The target was a bacterial transcriptional regulator of the BolA family. Its site combined a helical surface, where hydrophobic side chains lay among lysines and histidines, with the neighbouring strands.

Target sequence: MNAIVDQVKETIENALPGATVHVLDPMNDGQHLQAFVISPVFEGVMLIKQHQMVMKPLKEAMAQAVHALGLKTFTPQKWNEEKSKYGF

Starting nanobody (VHH): QWQLVESGGGLVQAGGSLRLSCTASGFIFSTAEMGWYRQTAGNEREWVALIDSDGTTYYADSVKGRFTISRDNAKNTVYLQMNSLKPEDTAVYYCTASPLTPDFWRRTYWGQGTPVTVSS

Modelled complex:
Amino acid sequence: MNAIVDQVKETIENALPGATVHVLDPMNDGQHLQAFVISPVFEGVMLIKQHQMVMKPLKEAMAQAVHALGLKTFTPQKWNEEKSKYGF
Amino acid sequence: QWQLVESGGGLVQAGGSLRLSCTASGFIFSTAEMGWYRQTAGNEREWVALIDSDGTTYYADSVKGRFTISRDNAKNTVYLQMNSLKPEDTAVYYCTASPLTPDFWRRTYWGQGTPVTVSS
Repeated sequence: MNAIVDQVKETIENALPGATVHVLDPMNDGQHLQAFVISPVFEGVMLIKQHQMVMKPLKEAMAQAVHALGLKTFTPQKWNEEKSKYGF
Repeated sequence: QWQLVESGGGLVQAGGSLRLSCTASGFIFSTAEMGWYRQTAGNEREWVALIDSDGTTYYADSVKGRFTISRDNAKNTVYLQMNSLKPEDTAVYYCTASPLTPDFWRRTYWGQGTPVTVSS
């Protein structure tokens, strides 16, 4: 079990209720995490603001995780269109 | 091509101060979260400080009250003011940038590092 992956996922879910959150550790090292966050709250929101909505709670709760986190954010419609690119 | 260039490292006596600078290019600096990490020989890199795109700052407990991170978006530069330095602050200090990339993926870039030695 990868505790940092679970912590990142839970932190985002608590900050963005109703979001679908996938957190991956493709290097299996706890150091190069990738997150996909899907929520209708991103509709009509600039991409930089979408990322801030995710990153601010993470920095407040677990600033260490921020250094390695890759992030993409999606509306549910955009996710359905693009998820196969990432193996979903 | 992105670039991060650190400067300001060197030798300083305990209790002294140093100011590190990191100048960035090749990405939109104003959207980037900027940070500092450090590494001692034989150890993993340790997070030190972070400043986000709106200027909010975050610090590791070991440096709170002694170190200050700041940014100047007009100069594409992030700073680390290090006061009340201790021998345990001796490390190679790395600048980091987490910009929004052209493919809209957030990734972290690392500088080459600037050595800091704090003598007792």

All structures and binding changes here were computed from predicted interfaces, and none was measured. Residues are numbered sequentially along each chain rather than by an antibody scheme, and all mutations were in the binder.

## Step 1: W105S

W105S replaced a large CDR3 aromatic with a small polar residue. The starting design had no reliable pose, so the tryptophan's partners were unknown. Predicted affinity fell. The variant could not be placed reliably either, leaving no contacts to explain the drop.

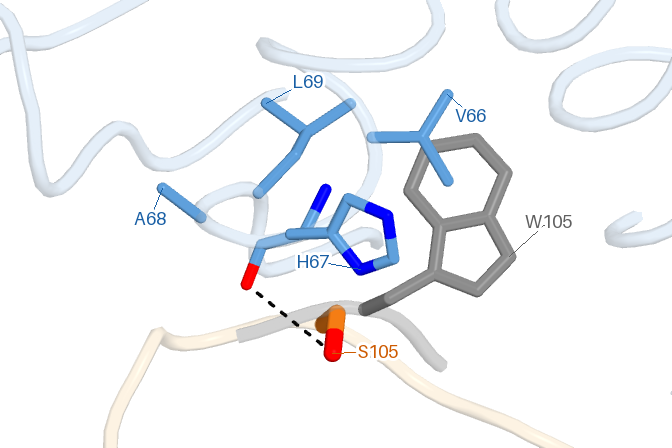
W105S is overlaid near target V66, H67 and L69, with the old side chain gray, the new one orange and target residues blue. Only one of the repeated predictions is pictured each time, with dashes for its possible hydrogen bonds; a bond that most other predictions lack is treated as absent in the text.

## Step 2: Y58N, R106P

Y58N in CDR2 was paired with R106P in CDR3, both at positions without known contacts. The pair was expected to hurt binding, and the pose stayed uncertain. Proline may have constrained the loop, but its effect could not be separated from the loss of the tyrosine.

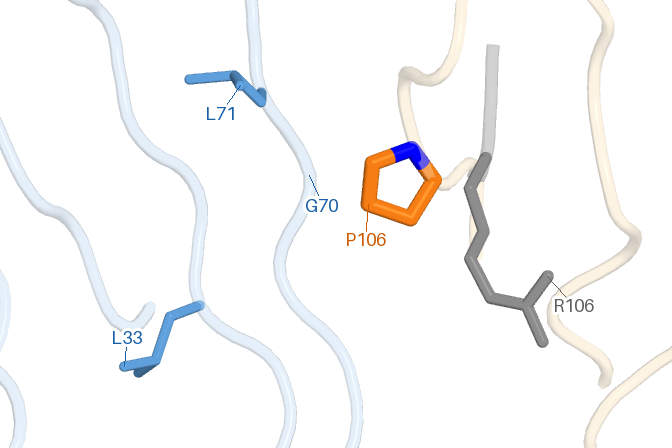
R106P is overlaid near target L33, G70 and L71.

## Step 3: D54T

D54T removed a negative charge from CDR2, where the aspartate's partners were unresolved. Predicted affinity dropped below that of the start. An acid might suit this lysine-bearing site, though the variant gave no dependable pose to confirm it.

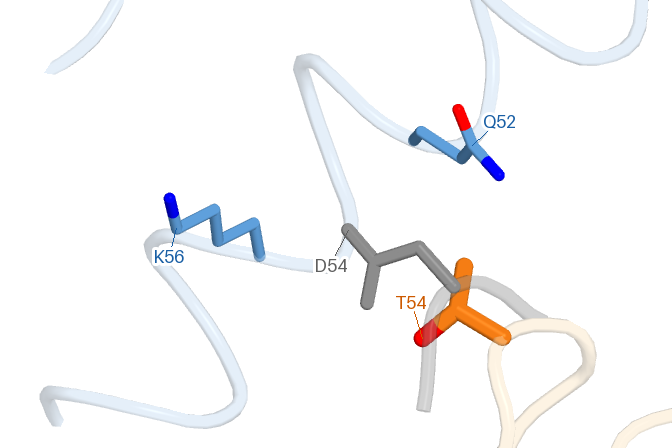
D54T is shown with target Q52 and K56.

## Step 4: E33Q, W105Y

E33Q neutralized a CDR1 acid and W105Y shrank the CDR3 aromatic; neither original residue had assignable contacts. Together they were expected to hurt. With the pose still unsettled, the cause was unclear, and the start remained the current lead.

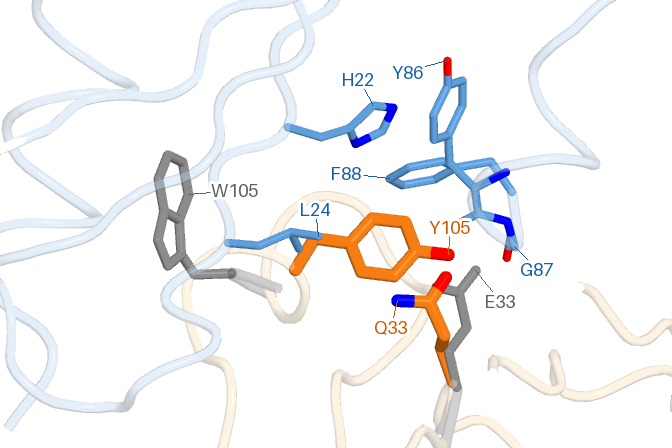
W105Y and E33Q are overlaid near target H22, L24, Y86 and F88.

## Step 5: E33D

E33D kept the CDR1 charge but took one methylene from a side chain with no established partner. Predicted affinity rose, and this variant became the current lead. The binder now had a well-defined pose, with D33 lying against target K59 in a salt bridge. The shorter, less flexible acid probably held its charge in a better position.

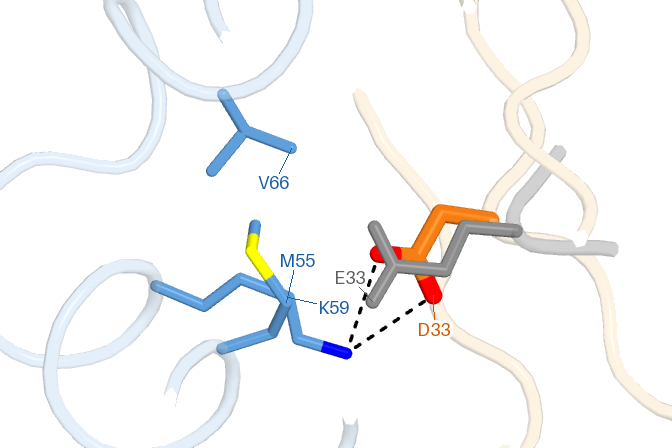
E33D is shown with target M55, K59 and V66.

## Step 6: D33E, R106W, T108I

D33E lengthened the acid paired with target K59, while R106W and T108I changed CDR3. R106 had touched target M55 and hydrogen-bonded to the backbone of V66, L69 and L71; T108 had rested on target H67 and bonded to its backbone. Predicted affinity fell sharply, and the pose became uncertain. Undoing step 5 plausibly contributed, although no mutation was isolated here.

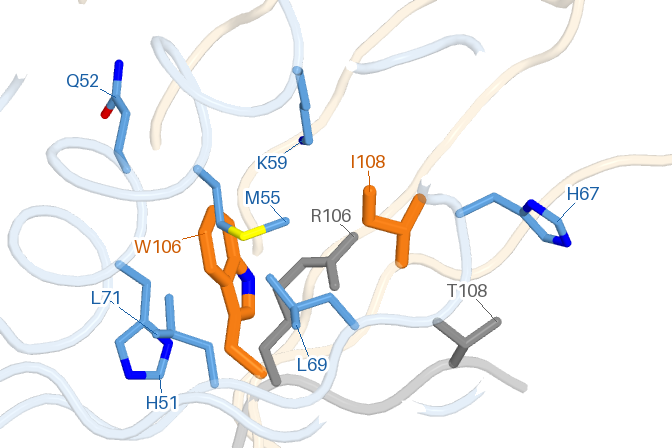
R106W and T108I appear with target H51, M55, H67 and L71.

## Step 7: D52M, F104L, W105E

D52M removed a CDR2 acid that bridged target K56 and K59. In CDR3, F104L replaced a ring resting on target L47, and W105E replaced one covering target F36, G70, L71 and K72. The combination was expected to hurt badly, and no reliable pose remained. Losing salt bridges while putting a charge on a largely nonpolar patch was a likely cause.

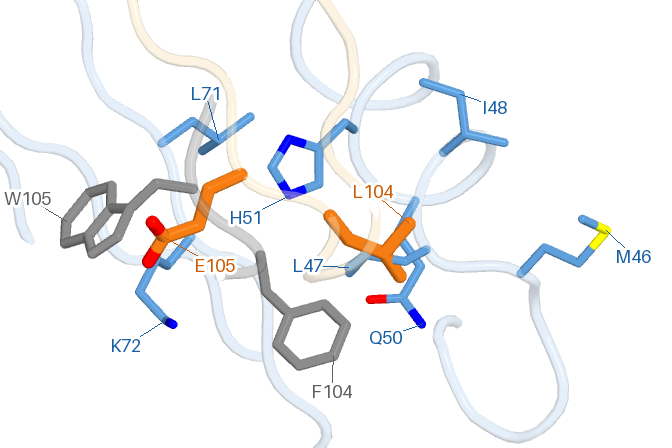
W105E and F104L are laid onto the earlier pose near target L47, H51, L71 and K72.

## Step 8: T31F, T108M

T31F and T108M enlarged two threonines, which had contacted target I48 from CDR1 and target H67 from CDR3, respectively. Predicted affinity declined, and the binder's placement became doubtful. Crowding at either position was possible, but there were no trustworthy contacts to check.

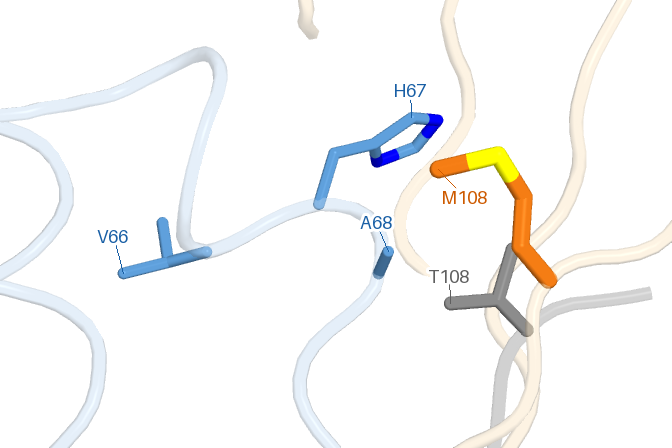
T108M is shown beside target V66, H67 and A68.

## Step 9: I28T, F104G, R106W

I28T changed a CDR1 residue with no lasting target contact. F104G removed the ring on target L47, and R106W replaced the arginine lying along target M55, V66, L69 and L71. Predicted affinity rose greatly, and all three mutations joined E33D in the current lead.

W106 nestled against target H51, M55, V66 and L71, keeping the backbone hydrogen bond to L71. G104 only grazed the target, and T28 still made no regular contact. Binder L100 lost its contact with target H51, and binder T108 its bond to target H67. Tryptophan probably suited this hydrophobic patch, perhaps with glycine giving the loop room, but R106W had also been in step 6 and was no guarantee of a gain.

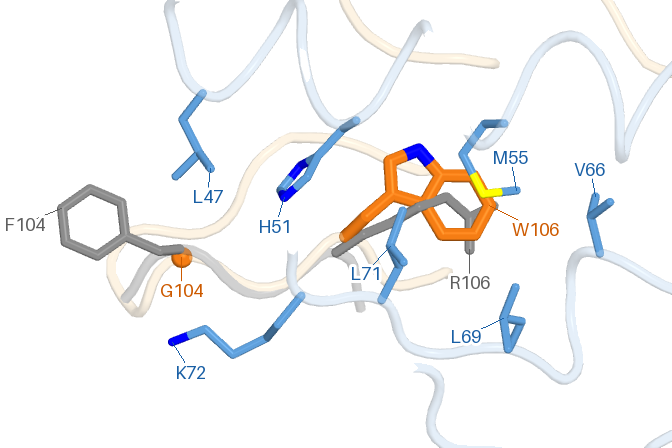
R106W and F104G appear with target L47, H51, M55, V66 and L71.

## Step 10: L50E, L100I, R107K

L50E put an acid where a CDR2 leucine had leaned on target K59. In CDR3, L100I altered a contact with target L47 and I48, and R107K changed a residue that brushed target L69. Predicted affinity fell steeply.

E50 formed a salt bridge with target K59, I100 kept both partners, and K107 stayed peripheral. However, binder D33 stopped packing against target K59, and framework residues Y37 and W47 lost a hydrogen bond to target H67 and a contact with target Q64, respectively. The added acid may have disturbed an already well-paired lysine.

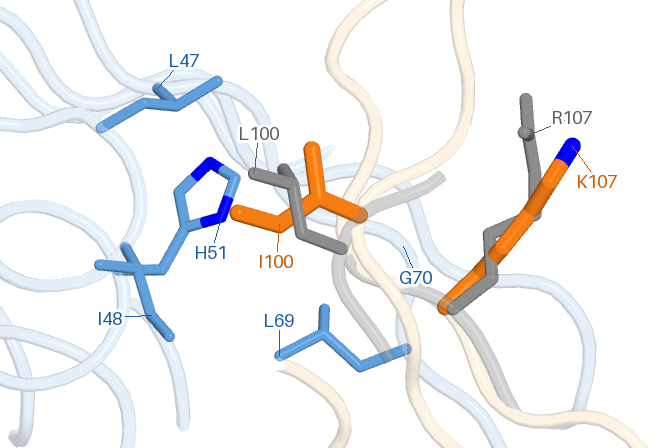
L100I and R107K are shown with target L47, I48, L69 and G70.

## Step 11: S98D, P99F

S98D and P99F changed adjacent CDR3 residues, neither in regular contact with the target. The pair was expected to help and was carried into the current lead. D98 only skimmed target V66, and F99 found no stable partner, so the benefit probably came through loop shape. Binder L100 regained target H51, and the G104 backbone hydrogen-bonded to that histidine. Binder W106 traded packing against target V66 and L71 for I48.

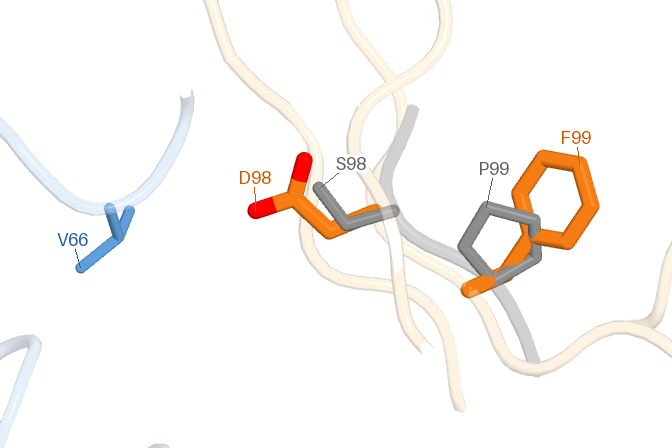
S98D and P99F are shown near target V66.

## Step 12: D33Q, W105Y

D33Q removed the charge paired with target K59, and W105Y replaced the indole spanning target Q34, F36, G70, L71 and K72. A large fall in predicted affinity followed. The binder adopted a different pose, with Q33 bonding to the backbone of target Q52 and Y105 lying on target H32, A68, L69 and G70. Either original residue, or both, may have anchored the earlier arrangement.

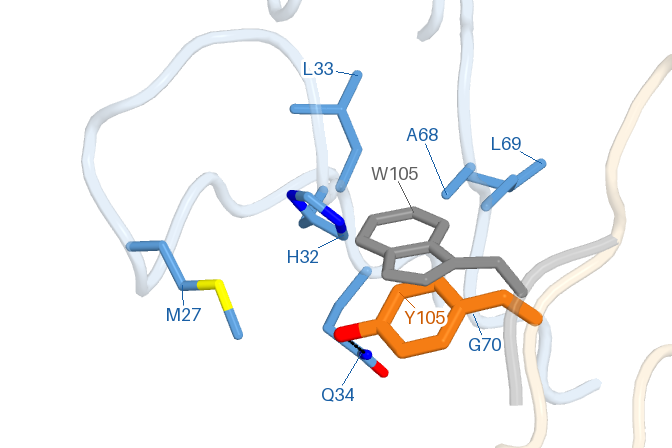
W105Y is overlaid near target H32, A68, L69 and G70.

## Step 13: D33N, D52Y, G104Q

D33N and D52Y removed two acids paired with target K59, the second also with K56. G104Q added a side chain where the backbone had bonded to target H51. These mutations were expected to hurt severely.

N33 made only glancing contacts, Y52 lay against target K56, and the Q104 backbone bonded to target K72 instead. Binder D54 lost its bridge to target K56, and binder Y37 left target H67. A new bridge from binder D98 to target K59 apparently could not compensate.

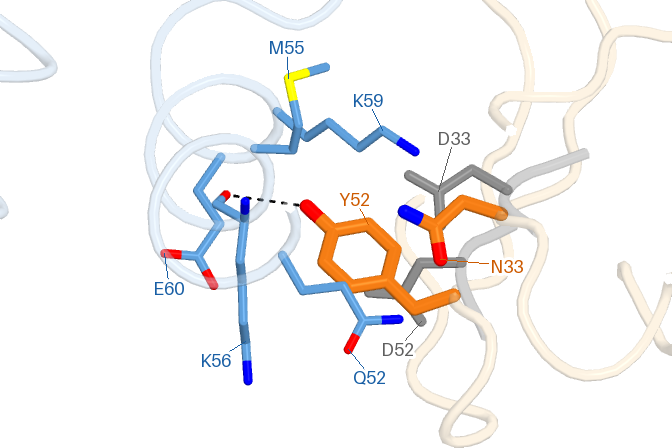
D52Y and D33N appear with target Q52, K56 and K59.

## Step 14: G104F

G104F restored the starting phenylalanine in place of the glycine bonded to target H51. Predicted affinity fell. F104 rested on target L47 and binder W106 gained target Q52, but the backbone bond to H51 disappeared. This single mutation showed that glycine was preferred in this loop, probably because it allowed a conformation that larger residues resisted.

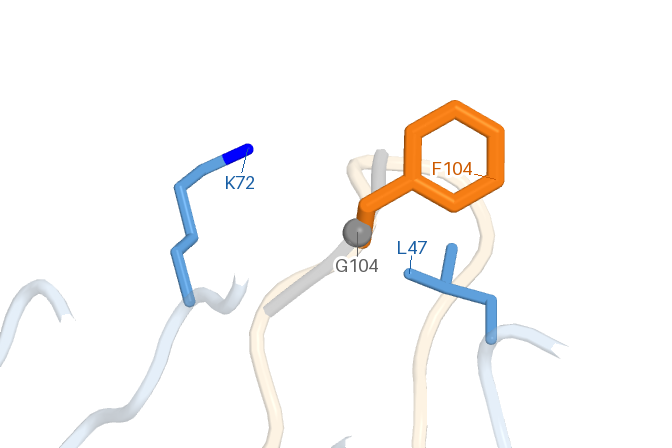
G104F is shown with target L47 and K72.

## Step 15: D33E, Y58R, T108I

D33E extended the acid on target K59, and T108I changed the residue against target H67. Y58R replaced a CDR2 ring that lay across target K59, E60 and A63 and hydrogen-bonded to E60. Predicted affinity dropped markedly.

In a shifted pose, E33 kept the salt bridge and I108 moved to target M55 and V66. R58 paired with target E60 but sat close to the positive K56, while framework contacts with target H67 and A63 were lost. Repulsion and displacement plausibly outweighed the new pairings.

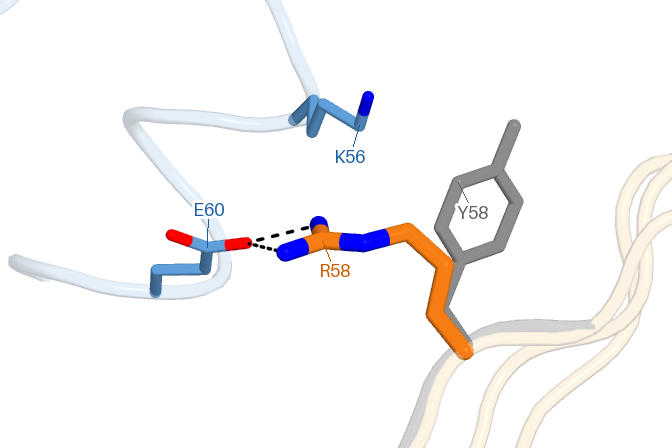
Y58R is overlaid beside target K56 and E60.

## Step 16: G104Y, W106F, T108I

G104Y replaced the glycine bonded to target H51, W106F shrank the ring on target I48, H51 and M55, and T108I altered the contact with target H67. The set was expected to hurt substantially. F106 and I108 kept the same partners and Y104 reached target L47, but binder L100 lost target I48 and H51. Bulk at position 104 may have distorted the loop, consistent with step 14, though the other mutations could have contributed.

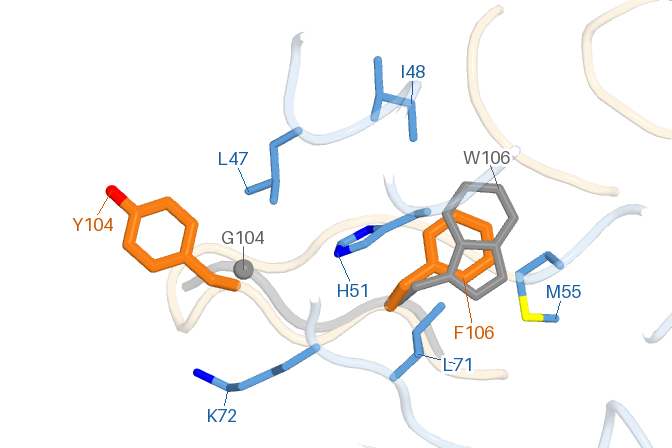
W106F and G104Y appear with target L47, I48, H51 and M55.

## The resulting design

The best design came from step 11 and carried I28T, E33D, S98D, P99F, F104G and R106W. Its predicted affinity was far above the start's, and its interface was confidently modelled.

Final sequence: QWQLVESGGGLVQAGGSLRLSCTASGFTFSTADMGWYRQTAGNEREWVALIDSDGTTYYADSVKGRFTISRDNAKNTVYLQMNSLKPEDTAVYYCTADFLTPDGWWRTYWGQGTPVTVSS

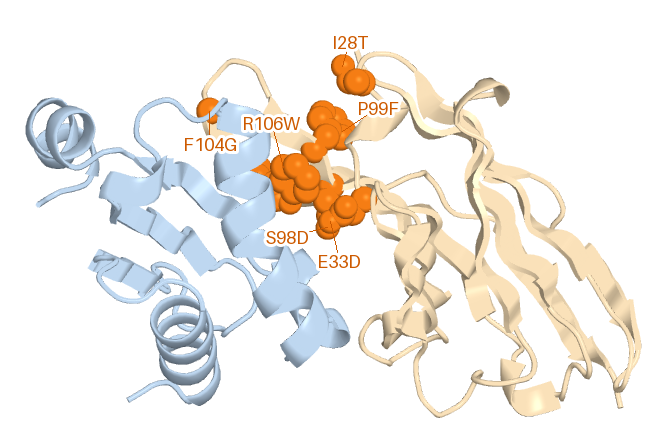
The whole complex is shown with the target pale blue, the binder pale orange and side chains differing from the start as orange spheres.

## What this target wants

The predictions favored short acids facing target K56 and K59, supplied by binder D33, D52 and D54, with uncharged L50, T56 and Y58 alongside. In CDR3 they favored W105 on the target's strands, W106 against target I48, H51 and M55, and glycine at 104. Binder L100 covered target L47, I48 and H51, while the loop's backbone bonded to target H51, L71 and K72. Binder Y37, T108 and W110 surrounded target H67, and binder W47 covered target A63 and Q64.

Single mutations argued against glutamate at binder position 33, threonine at 54, phenylalanine at 104 and serine at 105. Less certainly, since the mutations came in groups, the predictions favored keeping the charges at 33 and 52 and avoiding an extra acid at 50, a positive charge at 58 or a larger hydrophobic residue at 108.